# Mutating a nanobody against a Spo0A C-terminal domain-containing protein

The target is the sporulation initiation factor Spo0A C-terminal domain-containing protein from a Clostridiales bacterium.

Target sequence: MNKTIVKKESTKEFIELKTEDKEKQKDIIITNIIHSMCMPANLKGYYYIRDAIKMVVNDVEYISEVTKMLYPEIAEKYKTLSSKVERAIRTAISITFDRGNIEELSKYFDAKYFESDKKPKNSEFIANIAEKVKFEIE

Starting nanobody, numbered sequentially: QVQLVESGGGLVQAGGSLRLSCAASGIKIGRYILAWYRQDPGKQRALVARIGPGGGTDYDDSVKGRFTISRDNAKNTVHLQMNSLKPEDTAVYYCNAYRPVYSVSYWGQGTQVTVSS

All structures and binding effects here come from computation rather than measurement.

## G54A/V101I/S103D

The predicted effect is positive. In CDR2, Ala54 rests against the target's Glu61 and Met69, which glycine only grazed. In CDR3, Ile101 keeps valine's contacts with target Asp51, Met55 and Lys77 and also reaches Glu73 and Ile74. Asp103 turns a hydrogen bond to target Lys54 into a salt bridge, though near the acidic Glu23 and Asp27. The contributions cannot be separated, and all three mutations enter the current lead.

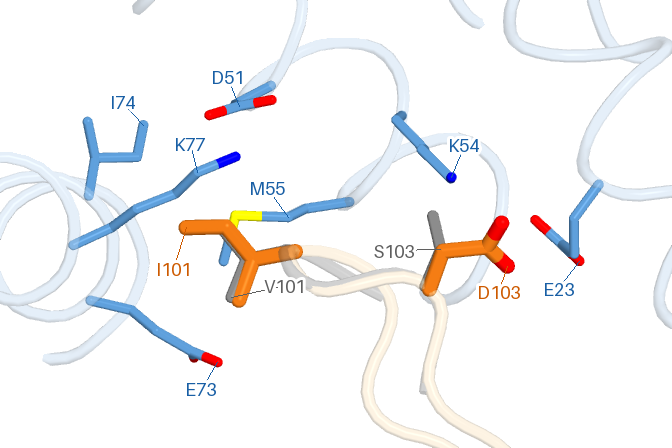
V101I and S103D near target Glu23, Lys54, Met55 and Ile74, with old side chains gray, new ones orange and target residues blue. Each close-up shows one of several predicted models, with close polar atoms joined by dashes; the description keeps to bonds found in a majority of the models.

## D58E

Here the predicted effect is neutral. Neither acid at this CDR2 position makes a lasting contact with the target. The binder's Tyr98 picks up a hydrogen bond to target Lys54, to no evident benefit, and Asp58 stays.

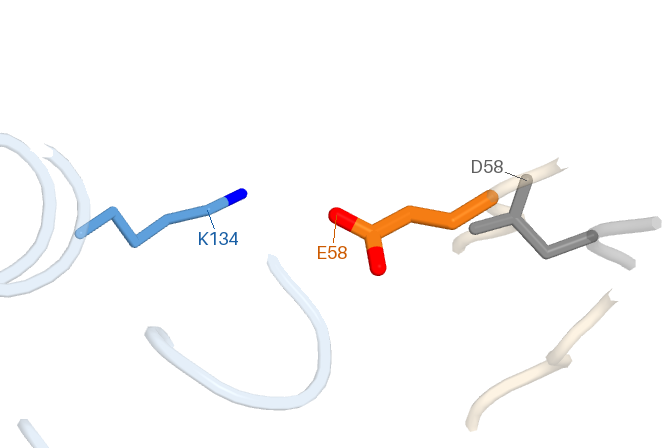
D58E, with the target's Lys134.

## Y98F/R99S

This CDR3 pair has a strongly negative predicted effect. Phenylalanine lacks the hydroxyl with which Tyr98 can hydrogen-bond to target Glu23, and serine cannot replace Arg99's salt bridge to target Glu73. The mutant has no reliable binding pose, and either loss could be responsible.

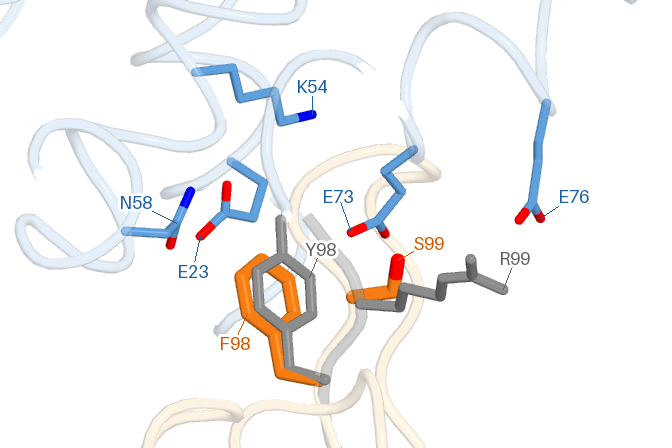
Y98F/R99S overlaid on the current lead's pose, near target Glu23, Glu73 and Glu76.

## R99N/D103Q

The predicted effect is again strongly negative. Two neutral amides replace the CDR3 charges that pair with target Glu73 and Lys54, and no dependable placement emerges. Arg99 is gone in both this mutant and the previous one, which suggests that it matters without isolating it.

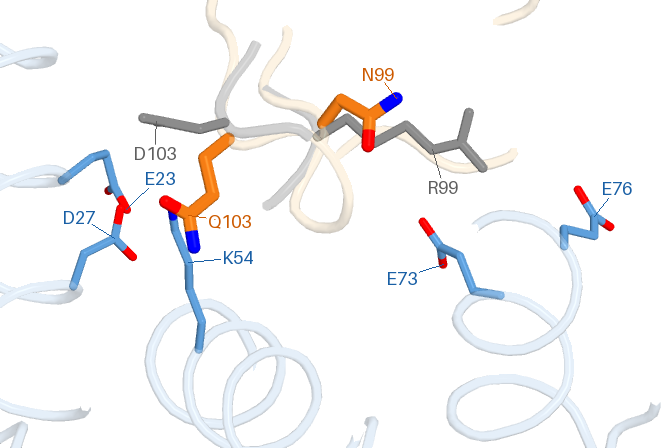
R99N/D103Q superimposed on the current lead's pose, near target Lys54 and Glu73.

## I101W

Tryptophan has a large negative predicted effect. The binder's Ile101 fits among target Asp51, Met55, Glu73, Ile74 and Lys77, with its backbone hydrogen-bonded to Lys77. The mutant cannot be placed with confidence, probably because an indole is too bulky for this space between helices.

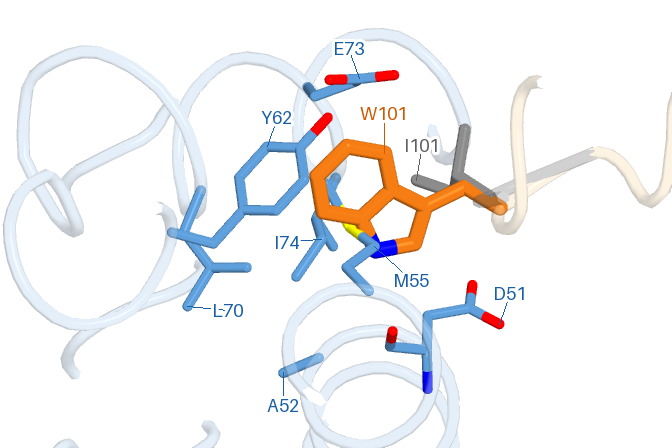
I101W laid onto the current lead's pose, among target Asp51, Met55, Glu73 and Ile74.

## G30Y/G56S

Together these give a positive predicted effect. Position 30 in CDR1 makes no steady target contact as either residue. In CDR2, Gly56's backbone hydrogen bond to target Glu61 gives way to Ser56 lying against Asp59 and bonding to it through both backbone and hydroxyl. Serine offers the more visible explanation, but an indirect role for Tyr30 remains possible. Both join the current lead.

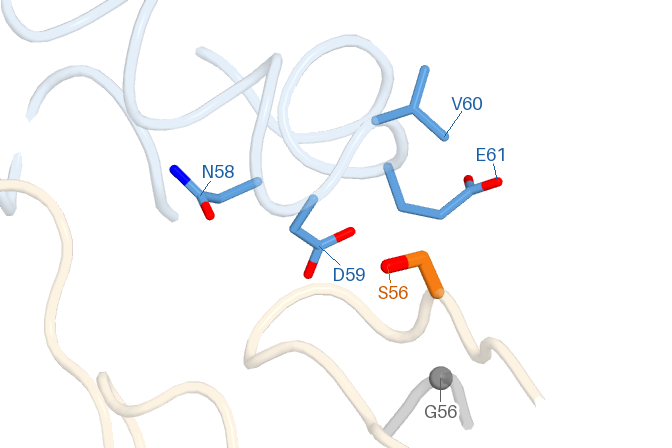
G56S beside target Asp59 and Glu61.

## P53L

The predicted effect of this CDR2 mutation is strongly negative. Pro53 sits against target Asp59 and Tyr62. Leucine keeps Tyr62, reaches Met69 and makes a backbone hydrogen bond to Asp59, but the nanobody shifts. Its Ala54 loses Asp59, Tyr62 and Met69, and new contacts from Ile33 and Ser56 apparently do not compensate.

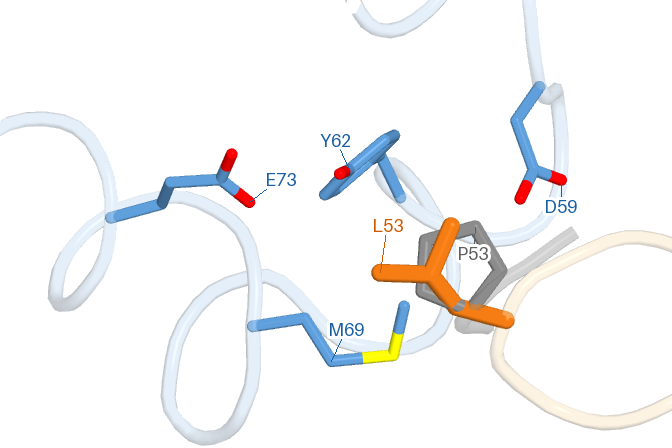
P53L near target Asp59, Tyr62 and Met69.

## I101L

Leucine leaves the predicted binding essentially unchanged. It preserves the backbone hydrogen bond to target Lys77 and the packing, except against Ile74, while the binder's Asp103 is no longer close to the target's acids. The site seems to accept either aliphatic isomer, and the current lead keeps Ile101.

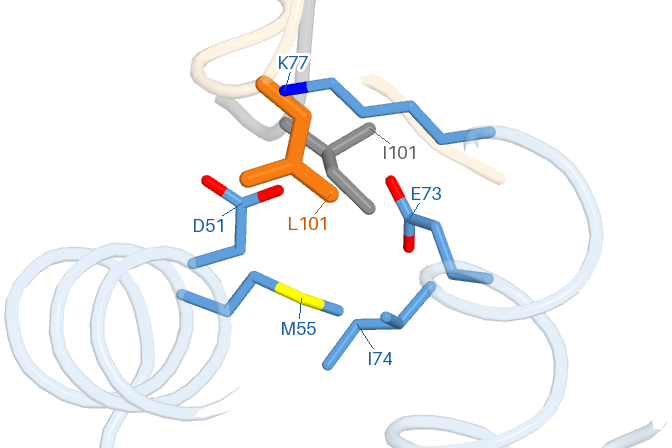
I101L among target Met55, Ile74 and Lys77.

## P53N

With asparagine, the predicted effect is strongly negative. Asn53 hydrogen-bonds to target Tyr62 and, through its backbone, to Asp59, and also touches Met69. However, the binder's Gly55 and Ser56 lose their backbone bonds to Asp59. As with leucine, local gains come at the neighbors' expense, suggesting that proline's rigid ring sets the shape of CDR2.

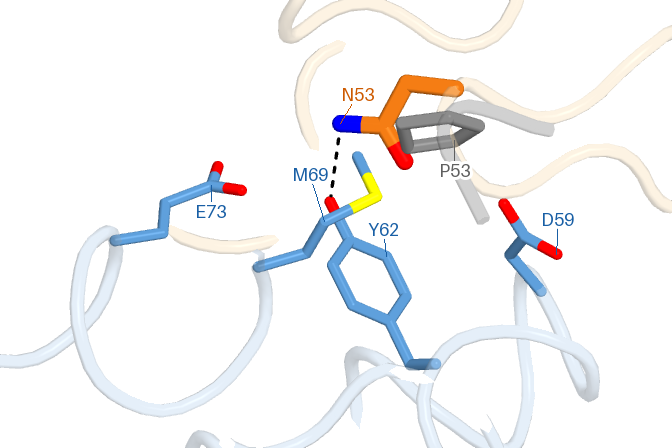
P53N near target Asp59 and Tyr62.

## I33V/S56L

A large negative effect is predicted for this pair. Valine shortens the CDR1 side chain that meets target Asn58, and leucine puts a bulky hydrocarbon where the Ser56 hydroxyl bonded to target Asp59. With no trustworthy pose for the mutant, the cost cannot be assigned to either.

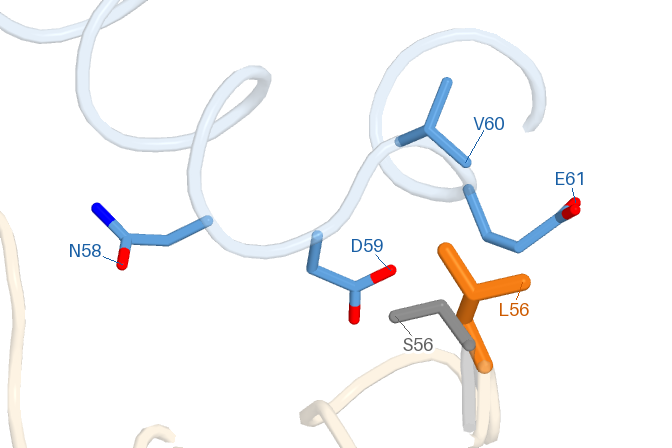
S56L overlaid on the current lead's pose, near target Asn58 and Asp59.

## P53L/Y98F/I101V

The predicted effect of this triple mutant is strongly negative. Phe98 touches target Glu23 and Asn58 but loses the hydrogen bond to Glu23, and the shorter Val101 misses Asp51. The nanobody shifts, and its Ala54 gives up the same contacts as with P53L alone. That mutation could explain the result, leaving the cost of the other two uncertain.

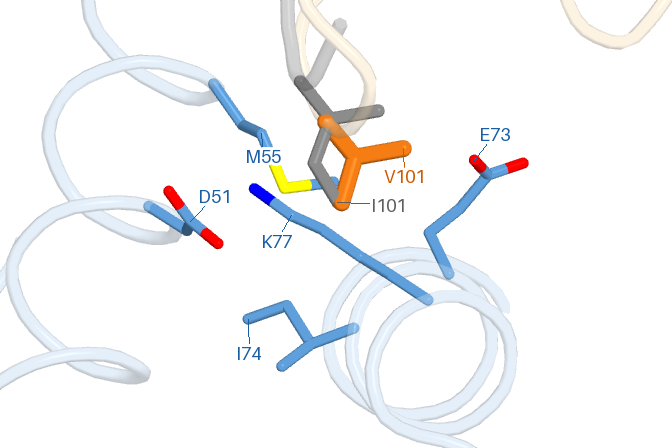
I101V among target Asp51, Met55 and Ile74.

## G55S/S56D/R99E

This combination also has a strongly negative predicted effect, and yields no convincing pose. The binder's Gly55 and Ser56 had both bonded to target Asp59, and Arg99 had paired with Glu73. In that arrangement, Asp56 and Glu99 would each face another acid. Repulsion is plausible, although Ser55 may also disturb the loop.

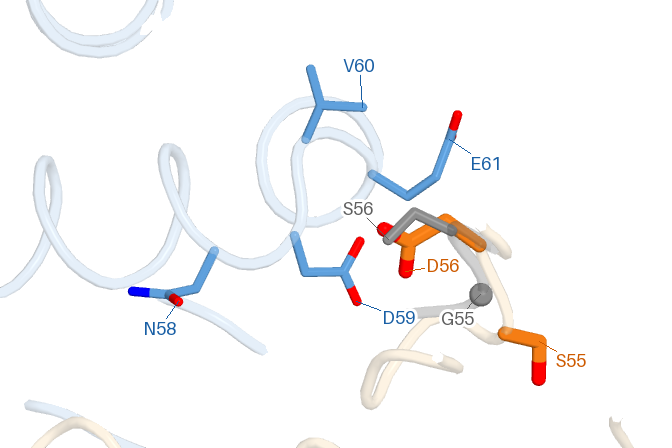
G55S and S56D superimposed on the current lead's pose, near target Asp59 and Glu61.

## G55V

For valine the predicted effect is negative. Gly55's backbone hydrogen bond to target Asp59 becomes a glancing contact. The binder's Ser56 also loses its backbone bond and packing there, and Ala54 leaves target Tyr62. This turn may need a backbone geometry that is easy for glycine and awkward for a β-branched residue.

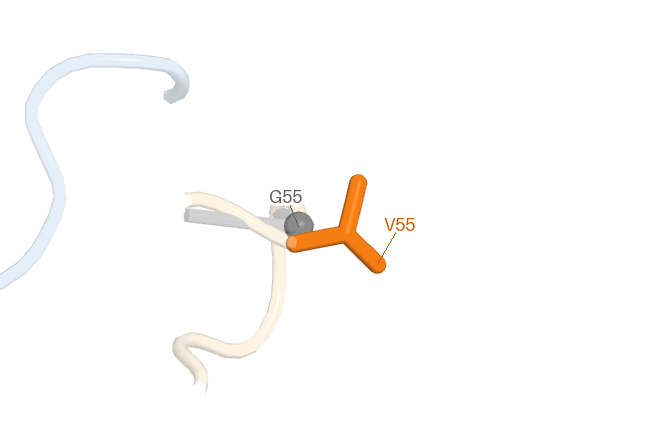
G55V, with no target residue close enough to be drawn.

## Y98H

Histidine has a negative predicted effect, even though it touches and hydrogen-bonds to target Glu23 as tyrosine does. The binder's Ile101 loses target Ile74, but I101L gave up that contact without apparent cost. The contacts do not explain this result.

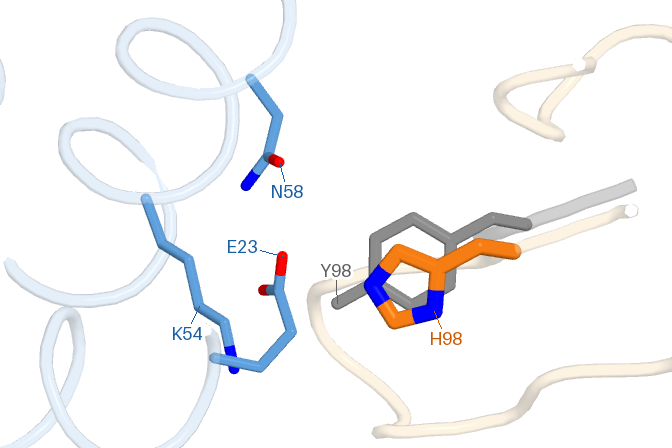
Y98H near target Glu23, Lys54 and Asn58.

## P100V

The predicted effect in this case is positive. Val100 keeps proline's packing against target Lys54 and Asn58 and adds Met55, a good partner for a branched hydrocarbon. The binder's Arg50 gains a hydrogen bond to the Asn58 side chain, and Asp103 is no longer near target Glu23. Fuller packing and a less constrained CDR3 may both help, and Val100 enters the current lead.

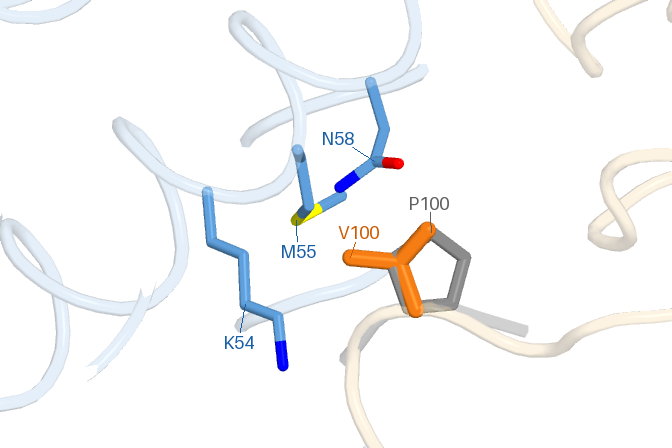
P100V against target Lys54, Met55 and Asn58.

## G52Y

This CDR2 mutation has a large negative predicted effect. Tyrosine presses against target Asp59, which glycine scarcely reached, but the nanobody moves. Its Ile33 and Arg50 lose their packing and backbone hydrogen bond, respectively, at target Asn58, and framework Gln44 leaves Phe14. The ring probably needs more room than the original pose allows.

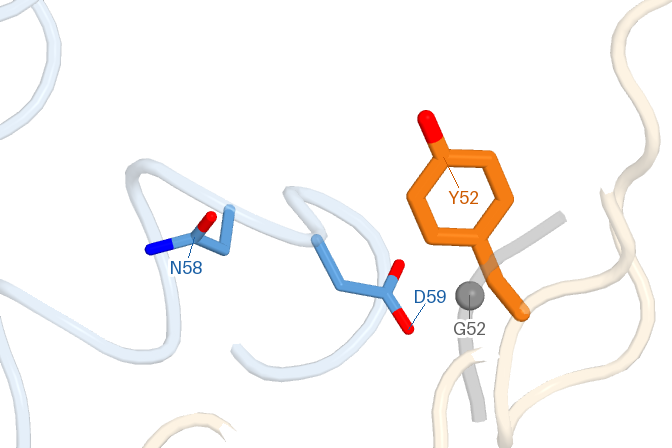
G52Y beside target Asn58 and Asp59.

## What the target asks of a binder

The best design carries G30Y/G54A/G56S/P100V/V101I/S103D. Its predicted binding is far better than that of the starting nanobody, and its interface is modelled with confidence.

Final sequence: QVQLVESGGGLVQAGGSLRLSCAASGIKIYRYILAWYRQDPGKQRALVARIGPAGSTDYDDSVKGRFTISRDNAKNTVHLQMNSLKPEDTAVYYCNAYRVIYDVSYWGQGTQVTVSS

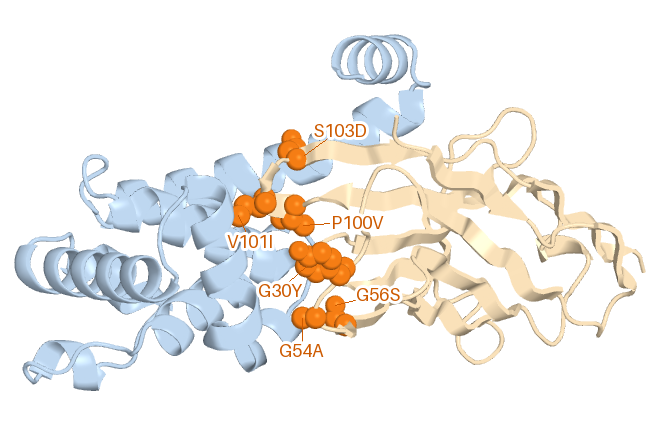
The final complex, with the target pale blue, the binder pale orange and the mutated side chains as orange spheres.

In CDR3, the predictions favor moderate-sized aliphatic side chains against the target's helices around Met55: valine at 100, and isoleucine or leucine at 101, whose backbone bonds to Lys77. Tyrosine is preferred to histidine at 98, facing target Glu23. The binder's Arg31 and Arg99 supply positive charge to target Glu73 and Glu76, and every mutant lacking Arg99 fares badly, though each has other mutations too. The case for Asp103 is weaker, since it ends up near target Asp27 without its salt bridge.

In CDR2, the predictions favor a compact turn around target Asp59: glycine at 52 and 55, proline at 53, and the small Ala54 and Ser56, with Ser56 offering a hydroxyl. Alongside, the binder's Ile33 and Arg50 hold target Asn58, while framework Gln44 and Arg45 rest on the patch formed by target Phe14 and Ile15.

The models argue against large aromatics at binder positions 52 and 101, replacing Pro53, branching at 55 and, more tentatively, acids facing the target's Asp59 and Glu73. A new contact seems to be worth having only when the neighboring residues keep their hold on the target.